Mutations in a minibinder designed against Protein RecA from Actinomycetota

Target sequence: MGSRITNLAELAGSGLLSGAAALQRTMPLLAAFDELLPQAAVQRGSVVECDGAAAVSLALALAAGPSQAGAWVGVAGLAEVSVAAAVELGLAPERLVMVAEPAQRFDDAQWADVLAAMIDGFDVLLLGPGVHGVRAGTARRLSARLQQRGAVMFTVAGVGGAPGPFGADLRFVATDTAWQGLGEGHGVARGRRVSVQLDGRRVPRARRAELWLPTADGAVEAVSSTVAPLPAPLPAPLSVPLSATG

Starting binder sequence: MRYNIYRYESDDIDAQVFAEADEDGEEVAILGVVVEDTSGDEDTFLFADAEVDEDNIIQVDIYRVSKKDDDDDKLALTLKFKLNEDNELEQI

This is the structural model for those sequences.
Amino acid sequence: MGSRITNLAELAGSGLLSGAAALQRTMPLLAAFDELLPQAAVQRGSVVECDGAAAVSLALALAAGPSQAGAWVGVAGLAEVSVAAAVELGLAPERLVMVAEPAQRFDDAQWADVLAAMIDGFDVLLLGPGVHGVRAGTARRLSARLQQRGAVMFTVAGVGGAPGPFGADLRFVATDTAWQGLGEGHGVARGRRVSVQLDGRRVPRARRAELWLPTADGAVEAVSSTVAPLPAPLPAPLSVPLSATG
Amino acid sequence: MRYNIYRYESDDIDAQVFAEADEDGEEVAILGVVVEDTSGDEDTFLFADAEVDEDNIIQVDIYRVSKKDDDDDKLALTLKFKLNEDNELEQI
Repeated sequence: MGSRITNLAELAGSGLLSGAAALQRTMPLLAAFDELLPQAAVQRGSVVECDGAAAVSLALALAAGPSQAGAWVGVAGLAEVSVAAAVELGLAPERLVMVAEPAQRFDDAQWADVLAAMIDGFDVLLLGPGVHGVRAGTARRLSARLQQRGAVMFTVAGVGGAPGPFGADLRFVATDTAWQGLGEGHGVARGRRVSVQLDGRRVPRARRAELWLPTADGAVEAVSSTVAPLPAPLPAPLSVPLSATG
Repeated sequence: MRYNIYRYESDDIDAQVFAEADEDGEEVAILGVVVEDTSGDEDTFLFADAEVDEDNIIQVDIYRVSKKDDDDDKLALTLKFKLNEDNELEQI
């Protein structure tokens, strides 16, 4: 039926959305994020803040899905990020640009100019904590430009946890991290298990998931829940419950 | 999870709000907001500022923002929504 609106693709096909095809309304995230966001997708034009002990790795992992889907990623203000580190977490190096920063770091006016240029040139902006020094009025104009372009901004939170001038439509916080080995000896490859919380202005109830960020093999994956039912007793001895008695 | 979609159309603004709710209607989240400027004004951008409060009320404030001067933010439109008894977005 040509008069029924049943999904986003049909809406776009009807011509109700000008300049933004339905296929460009979201960017795919890695499937590992499915427990936190429906269909593992982030809306174009969003400002996403990353915080916590693994904030930089989390921001890279969030950018990896869009990158693998063809997005151009620009990185600024994250001196600790190398092309090698980004590739290890799944970013495509051929669509990745590391924006050079002066030795004294960008000041607030330079950040405004850099951001304006990056919004015009990239689908994904991956930004260090210095970006939060931008004046609130300028941040609003840049956020409007971000929304018009359909780009996504991933910021690393500043020290002290104060809200930045861009705010956070979505805020991902890495709350617990632990390295977990797959072998028996020291020095064997290890995975990093990270507890991740999602909240923000668009998500008032916090959501939680555990991720490998990454596995020992370098993949970003969801971690299964660890509360196991009591196993069936083995035929030998009468068993003590495997988990805490209830 | 279900997506709820609301579309607003006028001579100046075309906006879509995408939200999800759990099956009990206890929790609402905004998945996205898309705005398009249909006014023909080449000197401004539209900016959508969207939030869900603790009462599960969605509020979308759409500002007209000057490309040249950050003092010129003007609130052009406010849309507010809540879930009705059928778990559909209802403008209020």

Nothing was measured in the lab: the structures and the effect of each mutation were all computed predictions.

Variant 1. Predicted binding after p.Glu27Ala was essentially unchanged. The binder's loop glutamate had only grazed target Arg205, and the alanine settled against that arginine as the pose shifted. The carboxylate seemed to contribute little at this stage, and the starting design remained the running best.

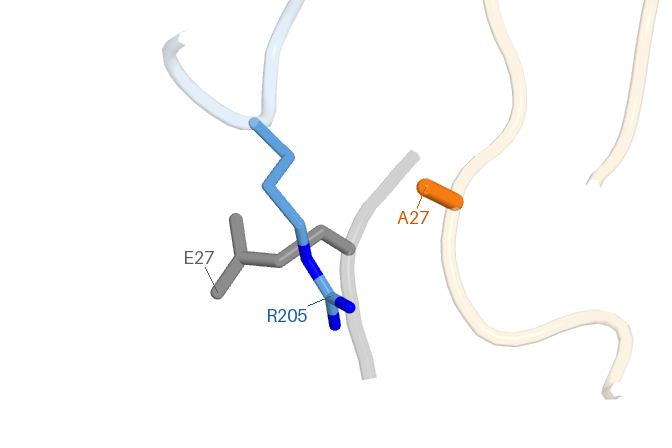
The p.Glu27Ala site, with the old side chain in gray, the new one in orange and target Arg205 in blue. These views use one predicted model apiece and draw its polar contacts as dashes; only those that persist from model to model count as bonds in the text.

Variant 2. If tested, p.Asp49Tyr was expected to come out level with the running best, so it was not kept. On the binder's fourth strand, a salt bridge to target Arg201 gave way to tyrosine packing against the same residue. Aromatic rings sit well against arginine, which may have made up for the lost ion pair.

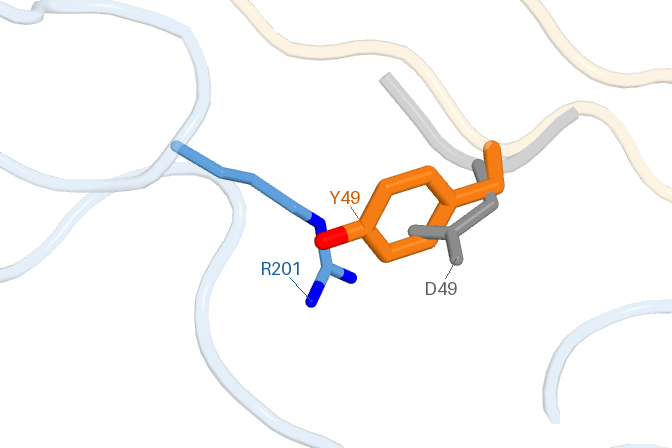
The p.Asp49Tyr site with target Arg201.

Variant 3. Against the target, p.Arg7Leu was modelled as on par with the running best. The arginine, on the binder's first strand, had no consistent partner, whereas the leucine made a main-chain hydrogen bond to the backbone of target Arg4. That bond brought no evident advantage, and the mutation was dropped.

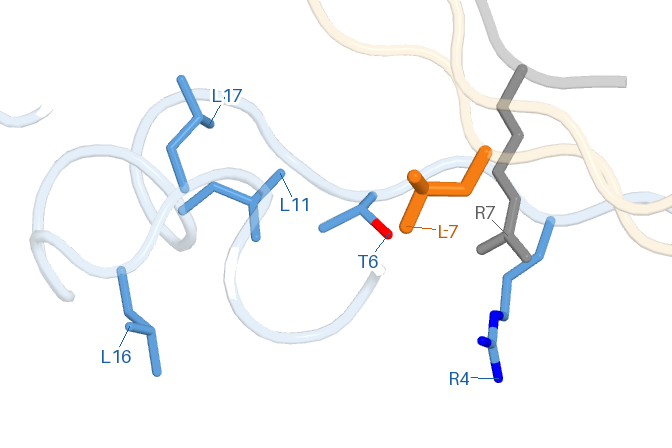
The p.Arg7Leu site with target Arg4, Thr6, Leu11, Leu16 and Leu17.

Variant 4. Computed binding after p.Asp70Ser stayed about the same. The loop aspartate had brushed target Arg141; with serine there, a backbone hydrogen bond formed to that arginine, and binder Asp69 picked up a salt bridge to it. The neighbouring acid may have covered for the missing charge. Asp70 was retained.

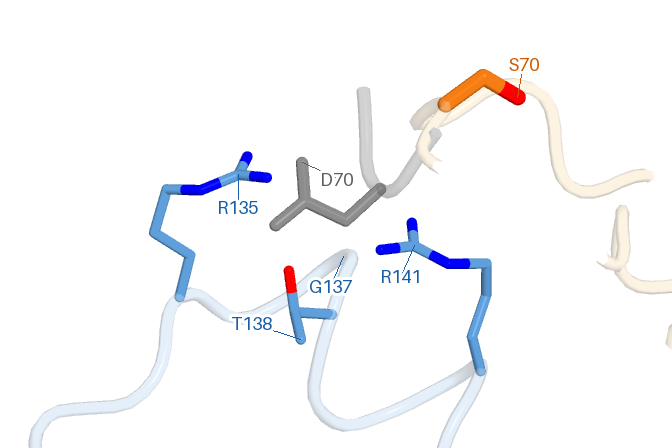
The p.Asp70Ser site with target Arg135, Gly137, Thr138 and Arg141.

Variant 5. The prediction put p.Phe47Lys far behind the running best. From the binder's fourth strand, Phe47 had lain across a target helix, touching Arg140, Ser143, Ala144 and Gln147. With lysine, the binder could not be placed reliably, so there were no new contacts to interpret. Losing a nonpolar surface while bringing a positive charge near target Arg140 was a plausible cause.

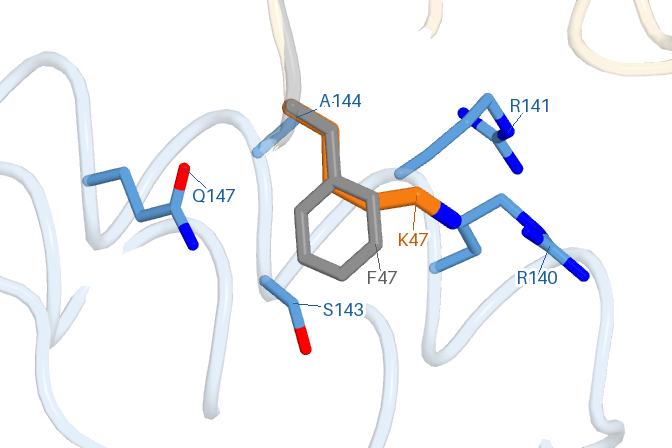
The p.Phe47Lys variant laid onto the earlier design's pose, with target Arg140, Arg141, Ser143, Ala144 and Gln147.

Variant 6. The p.Ala48Met variant was predicted to perform much like the running best and was set aside. Methionine preserved the alanine's backbone hydrogen bond to target Gln147 and added packing against it. The pose shifted, though, and binder Val65 came away from target Ala144, so the gains and losses may have cancelled.

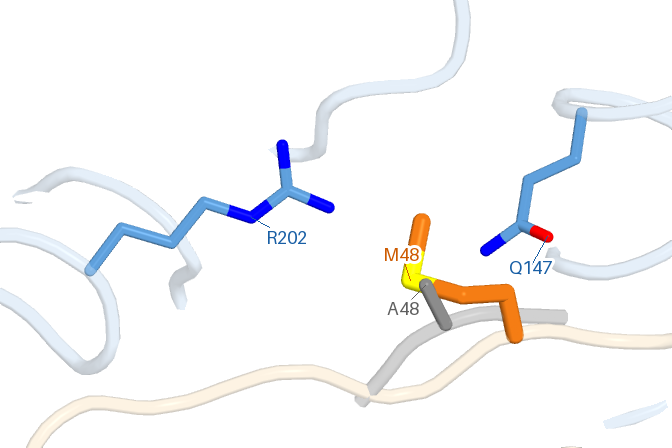
The p.Ala48Met site with target Gln147 and Arg202.

Variant 7. Predicted binding after p.Asp49Lys fell sharply. The aspartate had paired with target Arg201, and its replacement left no trustworthy model of the complex. Since neutral tyrosine had been tolerated here, repulsion between lysine and arginine was a likelier explanation than loss of the salt bridge alone. The starting design was still the running best.

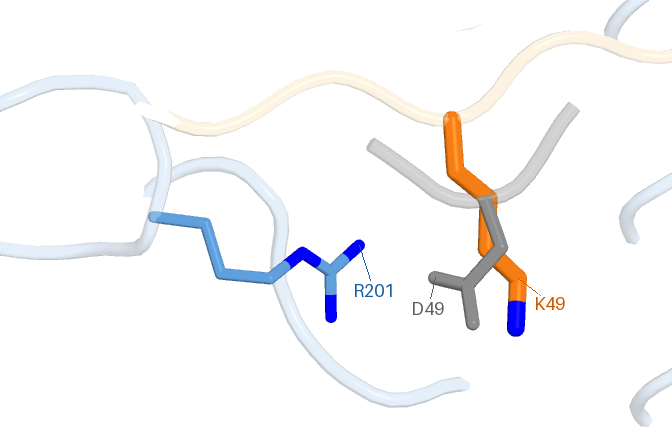
The p.Asp49Lys site with target Arg201.

Variant 8. In a test, p.Phe47Leu was expected to come out ahead, and it became the running best. Leucine held on to target Arg140, Ser143 and Ala144 but gave up the ring's contact with Gln147. Among other changes, binder Asp49 gained a salt bridge to target Arg140. A smaller side chain that was still nonpolar may have let the strand sit more comfortably against the helix.

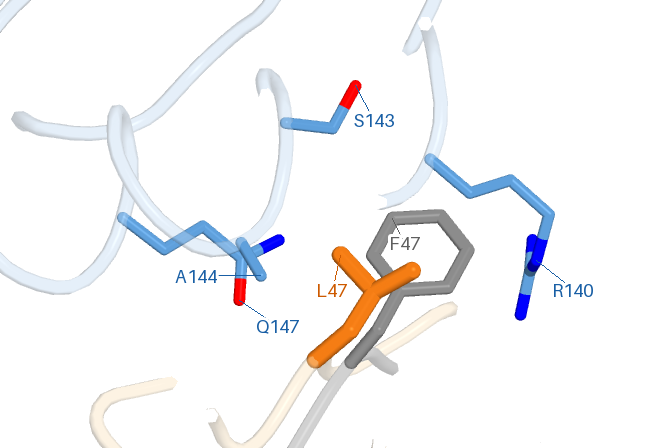
The p.Phe47Leu site with target Arg140, Ser143, Ala144 and Gln147.

Variant 9. Against the target, p.Phe45Glu was computed to outperform the running best, and it was carried forward with Leu47. On the same binder strand, Phe45 had rested on target Ala144 and Gln148, while the glutamate lay against Arg145. Binder Leu47 also reached target Gln147, and binder Asp70 met target Thr138. An acid probably suited this arginine-rich helix, although the new contact was packing rather than a salt bridge.

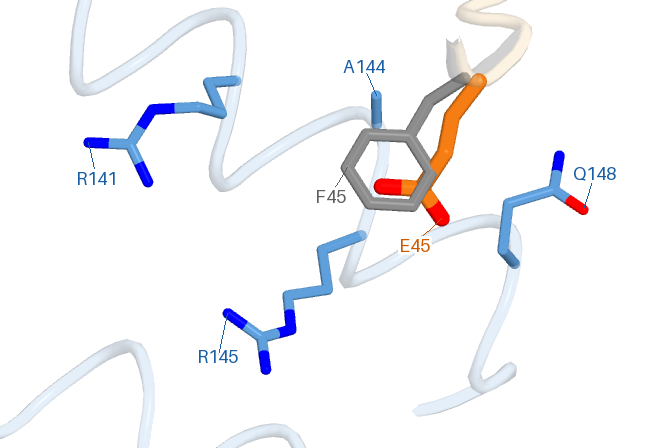
The p.Phe45Glu site with target Arg141, Ala144, Arg145 and Gln148.

Variant 10. Modelled binding after p.Asp14Tyr hardly moved, and the mutation was not adopted. Neither residue at this position on the binder's second strand made lasting contact with the target. Elsewhere, binder Glu9 lost a salt bridge to target Arg4, while binder Glu88 moved away from the like charge of target Glu10, perhaps an even trade.

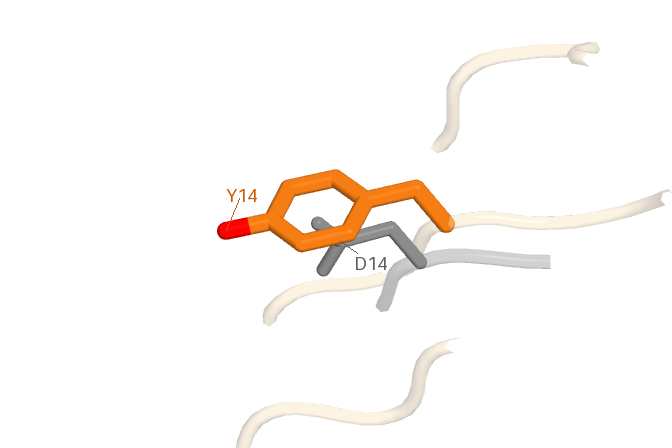
The p.Asp14Tyr site, with no target residue close enough to be drawn.

Variant 11. The prediction placed p.Val52Ile ahead of the running best, and it joined the two mutations already kept. Like valine, isoleucine on the fourth strand hydrogen-bonded backbone to backbone with target Arg201 and lay against Arg202, Val203 and Pro204, so its own contacts did not explain the gain. The pose shifted, however. Binder Glu23 replaced Glu20 and Glu27 as the partner of target Arg207, binder Glu27 paired with target Arg205, and binder Val28 met target Pro204. The extra methyl group may have encouraged this reseating.

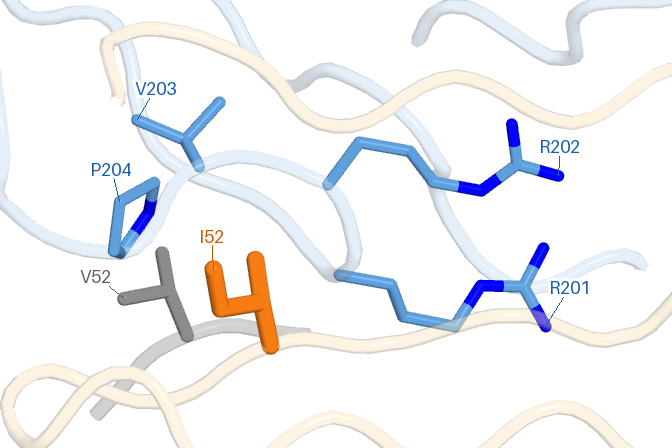
The p.Val52Ile site with target Arg201, Arg202, Val203 and Pro204.

Variant 12. The p.Glu20Lys variant was predicted to perform far worse than the running best. On the binder's second strand, either side chain only skimmed target Pro38 and Gln39, so the local contacts said little. The binder moved, losing its Glu23 salt bridge to target Arg207 and its Val28 contacts with target Pro204 and Arg205. Binder Glu20 had paired with target Arg207 in earlier poses, so the reversed charge may have been unwelcome near that basic stretch.

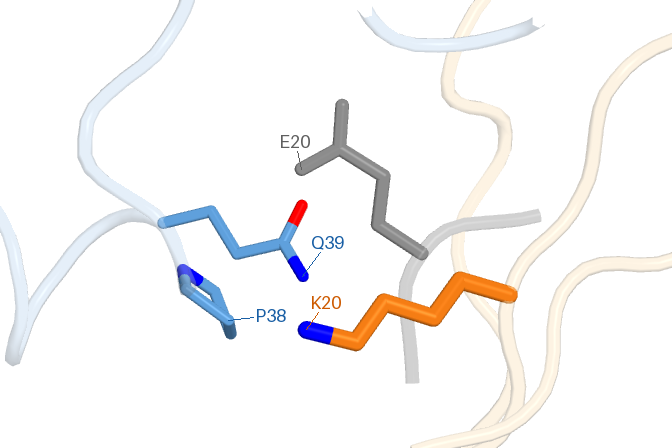
The p.Glu20Lys site with target Pro38 and Gln39.

Variant 13. Computed binding after p.Val33Asp was reduced. On the binder's third strand, valine's backbone hydrogen bond to target Gln43 was exchanged for an aspartate salt bridge to target Arg202. The pose changed, and the same contacts of binder Glu23 and Val28 disappeared. The new ion pair apparently did not repay the rearrangement, and valine stayed.

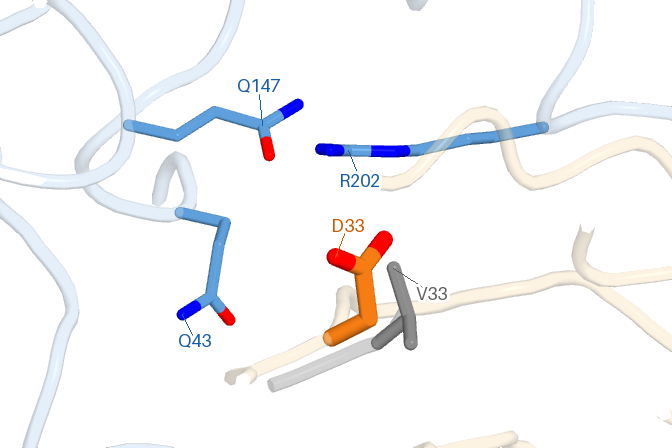
The p.Val33Asp site with target Gln43, Gln147 and Arg202.

Variant 14. If tested, p.Leu47Asp was expected to trail the running best. Aspartate still touched target Ser143 and Ala144, turned leucine's packing on Arg140 into a salt bridge and hydrogen-bonded to Gln147. Yet the binder shifted and again lost those Glu23 and Val28 contacts. Together with the lysine result, this suggested that the site preferred nonpolar packing to either charge, so leucine was retained.

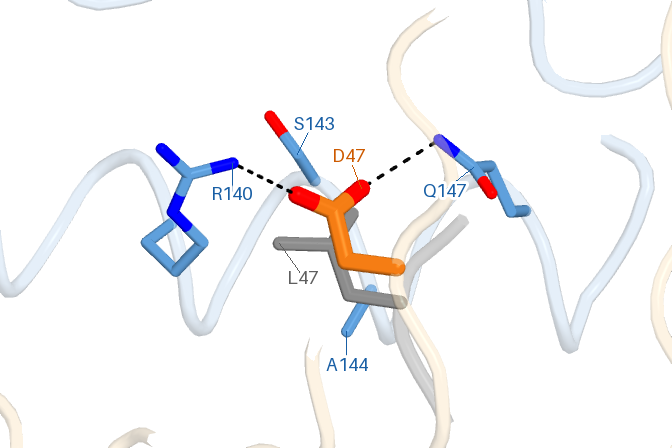
The p.Leu47Asp site with target Arg140, Ser143, Ala144 and Gln147.

Variant 15. Against the target, p.Ala50Gln was modelled as worse than the running best and was not kept. The fourth-strand alanine had sat against target Arg202 with a backbone hydrogen bond to it. Glutamine kept the packing and hydrogen-bonded to target Gln43 and Arg202, but the pose moved, once more at the expense of binder Glu23 and Val28. The longer side chain may have been hard to accommodate in the previous pose.

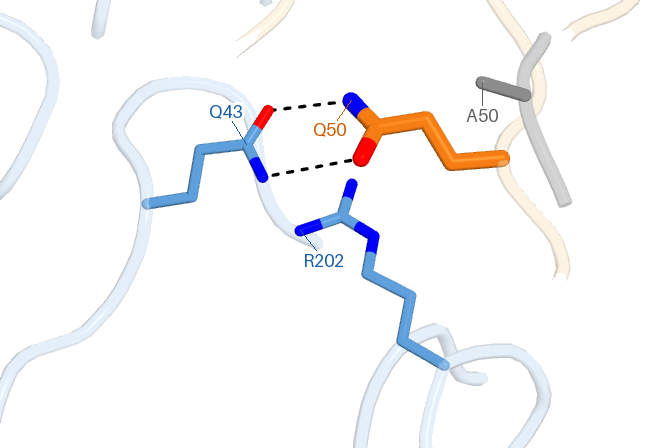
The p.Ala50Gln site with target Gln43 and Arg202.

The best design overall was p.Phe45Glu/p.Phe47Leu/p.Val52Ile. It was predicted to bind far better than the starting design, and its interface was modelled with confidence.

Final binder sequence: MRYNIYRYESDDIDAQVFAEADEDGEEVAILGVVVEDTSGDEDTELLADAEIDEDNIIQVDIYRVSKKDDDDDKLALTLKFKLNEDNELEQI

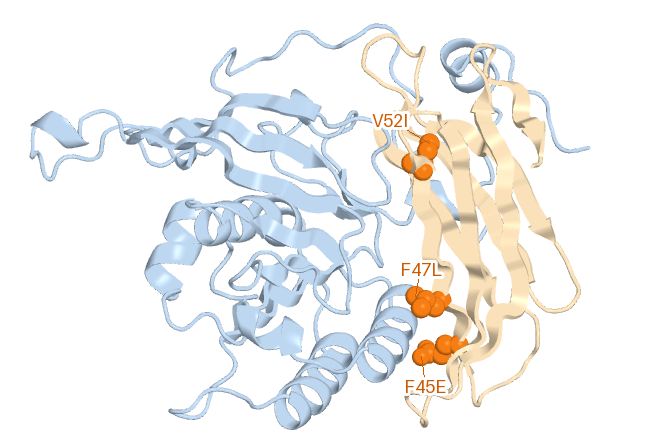
The whole final complex, with the target in pale blue, the binder in pale orange and the side chains that differ from the start as orange spheres.

The predictions favored a binder whose fourth strand spanned two arginine-rich parts of the target, the helix from Arg140 to Gln148 and the loop from Arg201 to Arg205. Facing the helix, they preferred leucine at binder position 47 and glutamate over phenylalanine at 45. Facing the loop, they preferred isoleucine at 52 and a small alanine at 50, both making backbone hydrogen bonds, while 49 accepted aspartate or tyrosine. Around this core, binder Glu23, Glu27, Asp70, Asp71, Asp73 and Glu88 paired with target arginines, although the acids at 27 and 70 had been replaceable in the starting design.

The clearest thing to avoid was added positive charge near the target's arginines, since lysine at binder position 20, 47 or 49 gave the largest predicted losses. The predictions also disfavored aspartate at 33 or 47 and glutamine at 50, each of which gained a polar contact while the binder's loop at Glu23 and Val28 lost contacts with target Pro204, Arg205 and Arg207.